Reshaping a nanobody against Jac1

A methionine set among acidic side chains marks a helical patch on Jac1, the mitochondrial J-type co-chaperone of Schizosaccharomyces pombe. The binder directed at this patch is a 119-residue nanobody. Every structure and every change in binding described here is computed, and none is measured.

Target sequence: FHSSSCQSEAKNFYKQFEGDISDPPPKGPFDIDLGALKSSYLRKMKTLHPDVAQGKDAALAQRDSAELSKAYNTLKAPLTRAEYILQLQGINPVSEDISNSDPEFLMEIMDVHENISASRDSPEKLLQLSQENQGRKVQEINEIRKAMESSNWDSALLYVNRLRYWNTIDKILHDL

Starting nanobody: EVQLVESGGGLVQPGGSLTLSCAASGFTFSSNMLAWYRQAPGKKRELVAGITSGGSTVYMDSVKGRFTISRDNAKNSVYLQMNSLRAEDTAVYYCATRVWGKYTYFDVWGQGTLVTVSS

Folding the sequences together gives this model.
């Protein structure tokens, strides 16, 4: 999967918010001030909304507002932010098969799935599993931050793949 | 308080069989994953087999078809049946579980039991 992201390099998602948020790793931090990002997004969106623009300017504003929304939604969440940063480094974030090289991780995933299945009728146990999963996500995000800020892209990819699994677990728990 | 105690190690000839046992105390055994690791002299500790709280198992390629992990929740014990033993299986075998750390693989380890495969 080779990317339209190479073709959109001139419209880098971080550039959409230039002056309001820091550069991505390795130049800047992995973490983003989400308040600054949201404020920048809302301010820029106000001037681009199709209801404010007219004629040919309305069609251009609609396209630009869609691009700004995509950039905001990508950068506001740690998983999609990390995947995007990997893409900026020329790394495909979704092509790796983590399960074949980490049997301890596979065992933990299996155990979590089994505990969810066994706990379907217990709101208290499901809440505990959700809290534990939030802790797993925080740990993976911390490792992503460390890896990206030290330009260790192989480790960053590993931890991004782990975070993706835990986000899937969140969806499973939410849909119960 | 929390303990894992391995037993059943010893000297065995190539092609022989041995059963390791691990007795657990001080935690809710049925809710925890358990694993066997081994460490040969001069080598890093490596996963041999694991068993989830629900009984699903994982094996490393070098022991598949020869070793079987099992658990008995009524006796708070985990076992490793080792068949068709080879010289390269010589190692100290450790039982491990996770009790306190939700974000680490294993935080409680036994003292180990030596398995020697030699003619």
């Amino acid at each position: 999967f080779h990317s339209s992201s190479c073709q959109s390099e001139a419209k880098n998602f971080y550039k959409q918010f230039e002056g309001d948020i820091s550069d991505p790793p390795p130049k800047g931090p992995f973490d983003i001030d989400l308040g600054a990002l949201k404020s920048s997004y809302l301010r820029k969106m106000k001037t681009l909304h199709p209801d404010v623009a007219q004629g040919k300017d309305a069609a251009l504003a609609q396209r630009d507002s869609a691009e700004l929304s995509k950039a905001y939604n990508t950068l506001k969440a740690p998983l999609t932010r990390a995947e995007y940063i990997l893409q900026l480094q020329g790394i495909n974030p979704v092509s790796e098969d983590i399960s074949n090289s980490d049997p301890e991780f596979l065992m933990e995933i299996m155990d979590v799935h089994e505990n969810i299945s066994a706990s379907r009728d217990s709101p208290e146990k499901l809440l505990q599993l959700s809290q534990e999963n939030q802790g797993r996500k925080v740990q993976e995000i911390n490792e992503i931050r460390k890896a990206m800020e030290s330009s260790n892209w192989d480790s960053a990819l590993l931890y991004v793949n782990r975070l993706r699994y835990w986000n899937t677990i969140d969806k499973i728990l939410h849909d119960l | 308080e929390v303990q894992l105690v391995e037993s059943g190690g010893g000297l065995v000839q190539p092609g022989g069989s041995l059963t390791l046992s691990c007795a657990a105390s001080g935690f809710t055994f049925s809710s925890n994953m358990l694993a066997w690791y081994r460490q040969a002299p001069g080598k890093k500790r490596e996963l041999v087999a694991g068993i989830t709280s629900g009984g699903s198992t994982v094996y490393m390629d070098s022991v598949k078809g020869r070793f079987t992990i099992s658990r008995d929740n009524a006796k708070n014990s985990v076992y490793l049946q080792m068949n068709s033993l080879r010289a390269e299986d010589t190692a100290v075998y450790y039982c491990a579980t996770r009790v306190w750390g939700k974000y680490t693989y294993f935080d409680v380890w036994g003292q180990g039991t030596l398995v020697t495969v030699s003619s």

Numbering is sequential along each chain and follows no antibody scheme. The target's methionine is M107, and its acidic neighbours are E104, E108, D111 and E114. A second helical stretch presents Q131, E132, G135, R136 and Q139. All substitutions are in the nanobody, and each variant is built on and compared with the incumbent, the best design so far.

1. V99T and V108Y alter CDR3 residues that have no steady contact with the target. The modelled interaction gets slightly weaker, and the starting design stays. Neither new side chain reaches Jac1. Binder W100 gains packing on target N115 and L129 while binder Y103 leaves target R136, suggesting an indirect effect on the loop.

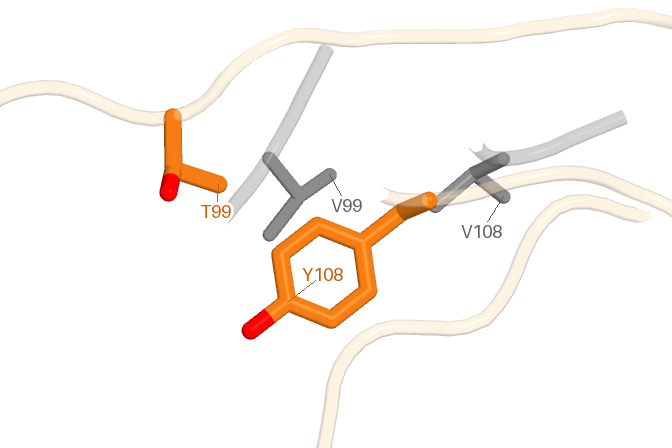
V99T and V108Y are shown with old side chains gray and new ones orange; target residues, blue in close-ups, are too distant to draw here. Here and below, any dashes link polar atoms that lie close in one sampled model; the text follows the consensus of the predictions, so the two can differ.

2. T52K, S56N and Y105R replace interface residues. T52 packs on target M110 and D111 and, like S56, hydrogen-bonds to E114; Y105 lies against target E104 and F105 and hydrogen-bonds to R162. This variant is predicted to bind far worse and is dropped. No reliable pose emerges, so its contacts cannot be read. Disrupting the hydroxyl bonds to E114 is one plausible cause, but no substitution is isolated.

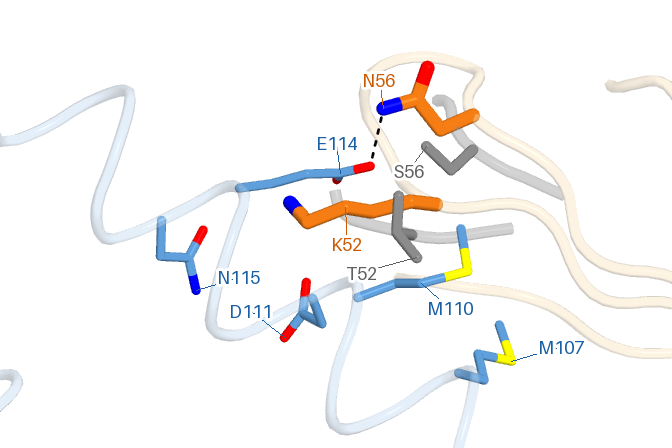
T52K and S56N are shown with target M107, M110, D111, E114 and N115.

3. G54H, V58F and Y103K come together. The G54 backbone bonds to target E114, V58 rests on target M107 and M110, and Y103 covers target G135, R136 and Q139. Predicted binding is about the same, so the incumbent stands. H54 hydrogen-bonds to target N115 and F58 keeps the methionine contacts, but K103 only grazes Q139. Gains and losses may cancel.

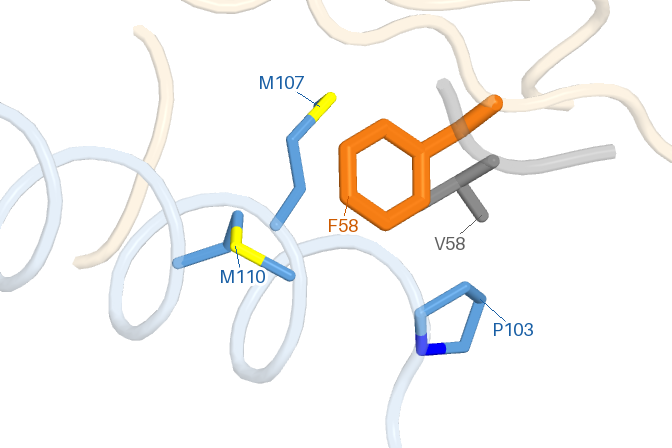
V58F is shown with target P103, M107 and M110.

4. T97A, V99T and F106M change CDR3, and of the old residues only F106 touches the target, at M107. The modelled interaction is essentially unchanged, and none is kept. M106 makes no steady contact, while binder W100 picks up target E132. The phenylalanine's contact appears dispensable, or compensated.

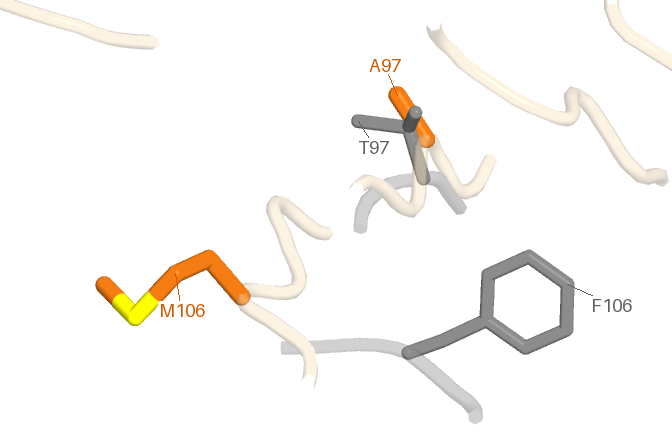
F106M and T97A are shown with the old binder laid onto the new pose and no target residue near enough to draw.

5. N32W, M33Y, G101S and F106M span CDR1 and CDR3. M33 packs on target M107 and D111, F106 also meets M107, and the others lack steady contacts. The set is predicted to stabilize the complex and becomes the incumbent. Y33 spreads across target M107, E108 and D111, and binder W100 settles on target E132, G135 and R136, partly replacing binder Y103. Binder R98 also no longer sits near the like-charged target R136. Broader packing and less repulsion may both help, though the credit cannot be divided.

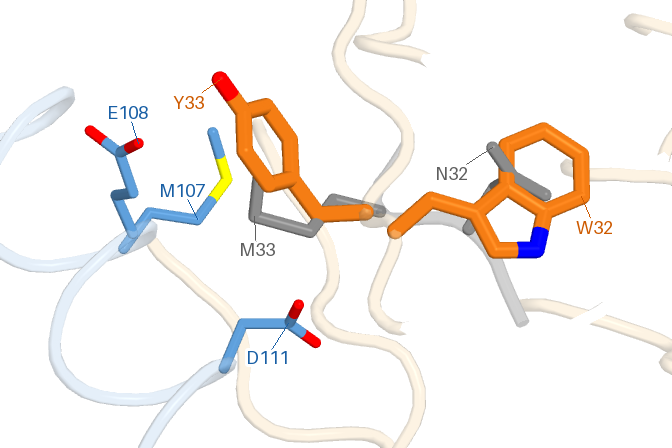
M33Y and N32W are shown with target M107, E108 and D111.

6. W32R and T104G replace a tryptophan that brushes target D111 and N115 and a threonine with no steady contact. Predicted binding holds level, and the incumbent remains. R32 forms a salt bridge with target E132, but packing on target E104, M107 and M110 thins, perhaps offsetting it.

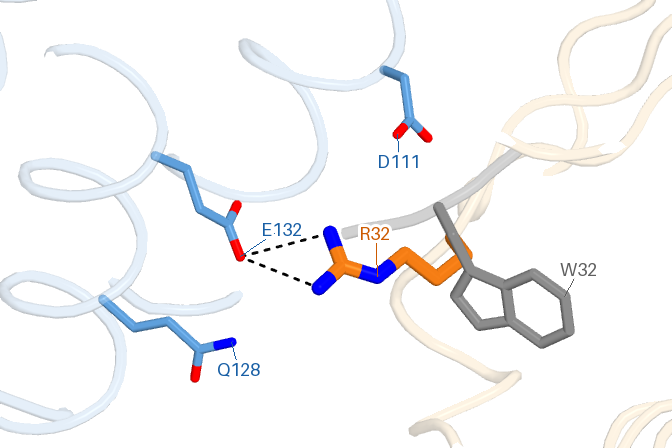
W32R is shown with target D111, Q128 and E132.

7. S30Y and T57V lie at the rim, where S30 skims target Q128 and E132 and T57 skims target M110. The modelled interaction hardly changes, and neither is kept. Y30 just reaches target N115 and V57 still skims M110, probably too lightly to matter.

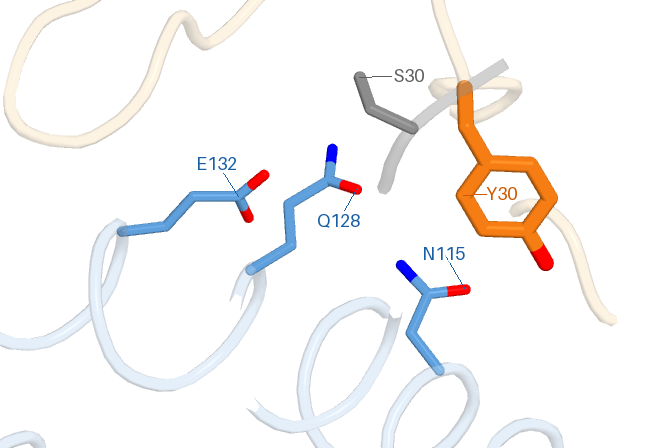
S30Y is shown with target N115, Q128 and E132.

8. W32Y and Y33W swap neighbouring aromatics. W32 lightly touches target D111 and N115, while Y33 packs on target M107, E108 and D111. The variant is predicted to bind better and takes over as incumbent. Y32 has no steady contact, and W33 lies on M107 and D111. The contacts alone do not explain the gain, although the larger indole ring may cover the methionine better.

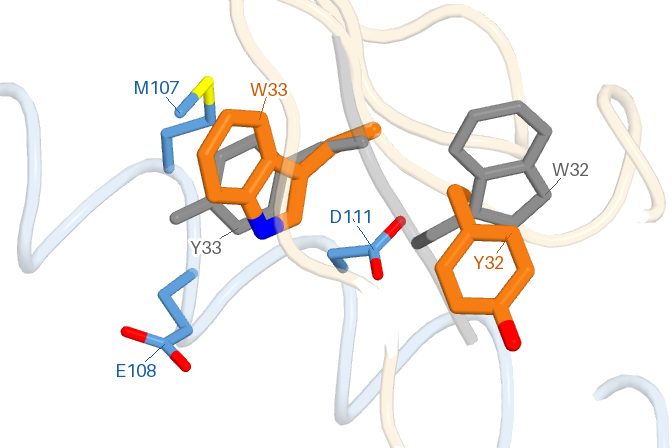
Y33W and W32Y are shown with target M107, E108 and D111.

9. S30D adds a negative charge at a CDR1 position that now has no steady target contact. It is predicted to be about neutral and is not adopted. D30 also stays clear of Jac1. Elsewhere, binder W33 gains a hydrogen bond to target E108 as binder S53 loses its bond to target N115, possibly an even trade.

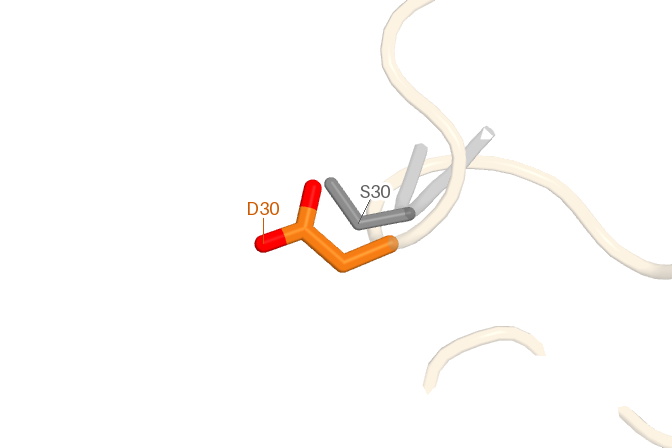
S30D is shown with no target residue near enough to draw.

10. S31R and R98K replace a serine that grazes target N115 and an arginine salt-bridged to target E108. The pair is predicted to destabilize the complex slightly and is set aside. R31 forms a salt bridge with target E132, but K98 loses touch with Jac1, and binder K102 loses its backbone bond to E132. Lysine keeps the charge but may lack the reach and geometry of arginine's guanidinium group.

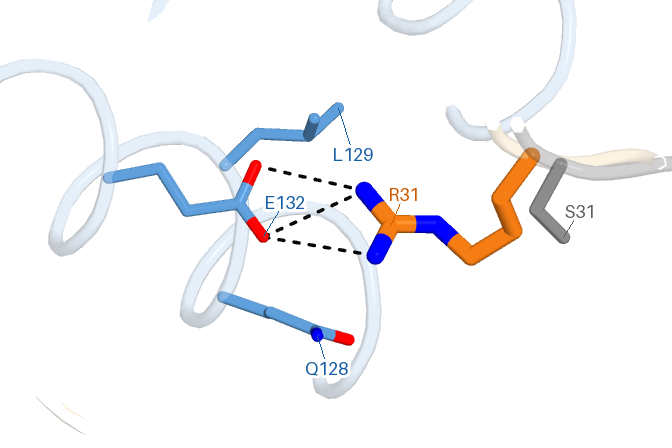
S31R is shown with target Q128, L129 and E132.

11. L34M and A35S sit beside target M107, which L34 brushes and A35 packs against. Predicted binding is much the same, leaving the incumbent in place. Both new residues touch M107 only faintly, so these modest changes seem tolerated without adding anything.

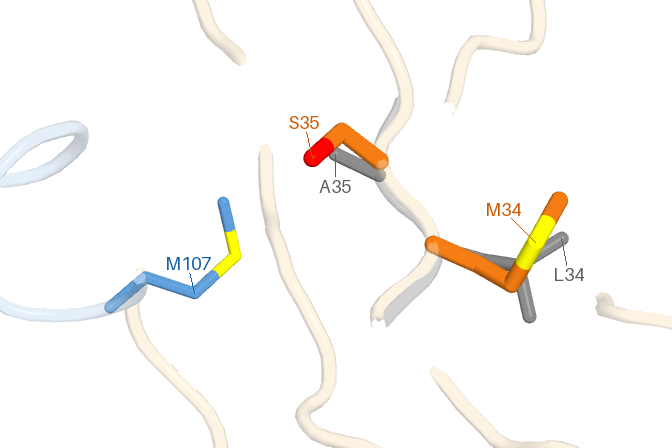
A35S and L34M are shown with target M107.

12. W33L, W100E and Y105S each replace an aromatic. W33 rests on target M107 and D111, W100 on target E132, G135 and R136, and Y105 now on target Q139. The modelled interaction gets weaker, and the incumbent stays. L33 keeps the same partners, but E100 and S105 make no steady contact, and binder R98 loses its salt bridge. Lost ring packing is a likely cause, and a glutamate may also be unwelcome near E132.

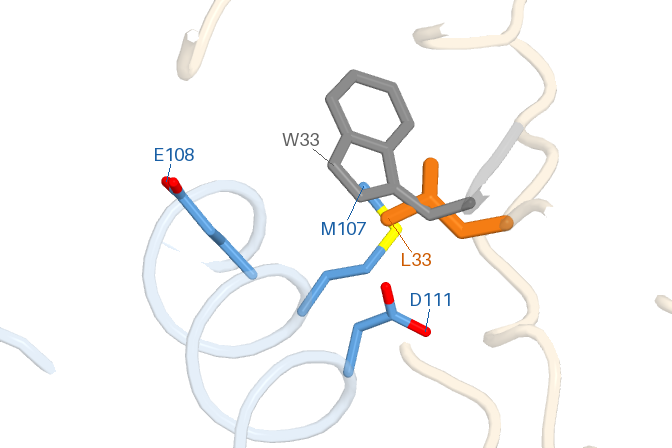
W33L is shown with target M107, E108 and D111.

13. S30D and S31R are now paired; S30 has no steady contact and S31 grazes target N115. The variant is predicted to bind slightly better and becomes the incumbent. R31 forms a salt bridge with target E132 and a backbone hydrogen bond to N115, while D30 stays off the target. Since S30D alone is neutral in variant 9, R31 probably supplies the gain, which in turn points to R98K as the liability in variant 10.

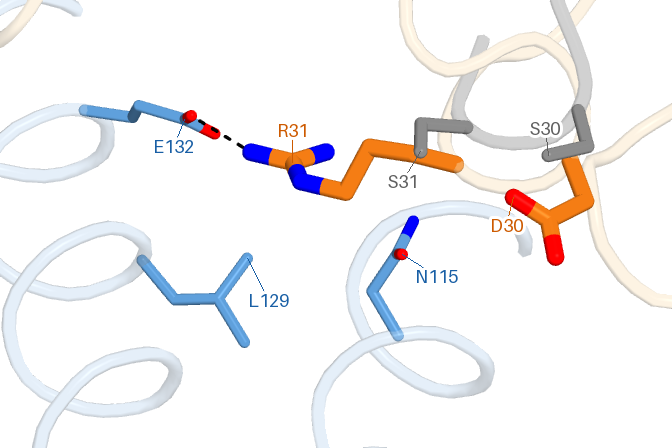
S31R and S30D are shown with target N115, L129 and E132.

14. D30S and R98Y replace an aspartate without steady contact and an arginine that now only brushes target E108. Together they are predicted to destabilize the complex, and both are discarded. Y98 just reaches target E104, and binder R31 and S53 lose hydrogen bonds to target N115. Position 30 has mattered little, so the likelier cause is losing arginine beside an acidic helix.

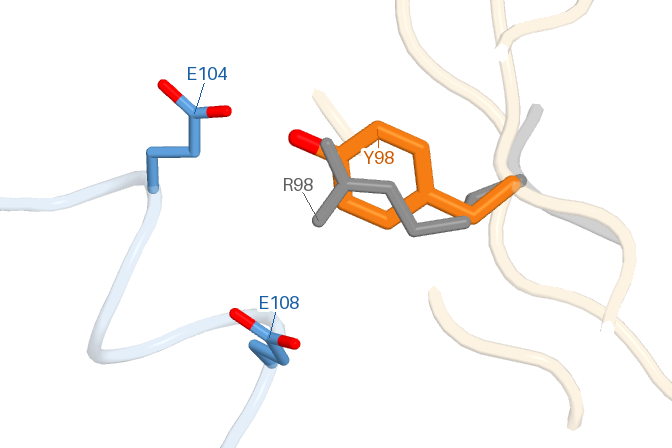
R98Y is shown with target E104 and E108.

Variant 13 is the best overall, with a confidently modelled interface, and is predicted to bind far better than the start. It carries S30D, S31R, N32Y, M33W, G101S and F106M.

Final nanobody: EVQLVESGGGLVQPGGSLTLSCAASGFTFDRYWLAWYRQAPGKKRELVAGITSGGSTVYMDSVKGRFTISRDNAKNSVYLQMNSLRAEDTAVYYCATRVWSKYTYMDVWGQGTLVTVSS

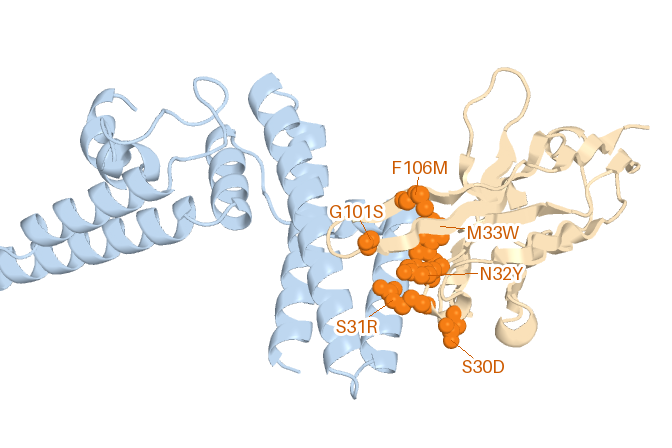
The final complex is shown with the target pale blue, the binder pale orange and side chains that differ from the start as orange spheres.

The predictions favor a binder that combines aromatic packing with well-placed polar groups. On the first helix, that means a large aromatic at binder position 33 over target M107 and D111, supported by binder Y37 and L47 at target E104 and binder V58 at M107. The small CDR2 residues T52, S53, G54 and S56 supply hydrogen bonds to target D111, E114 and N115. On the second helix, the models favor binder W100 across target E132, G135 and R136, binder Y105 at target Q139, and an arginine at binder position 31 reaching E132. Arginine also appears preferable to lysine or tyrosine at binder position 98.

Because most substitutions come in groups, these preferences are inferences. The predictions argue against replacing the hydroxyl residues around target E114 with bulkier ones, stripping several interface aromatics at once, or assuming that any added positive charge will help on this acidic surface.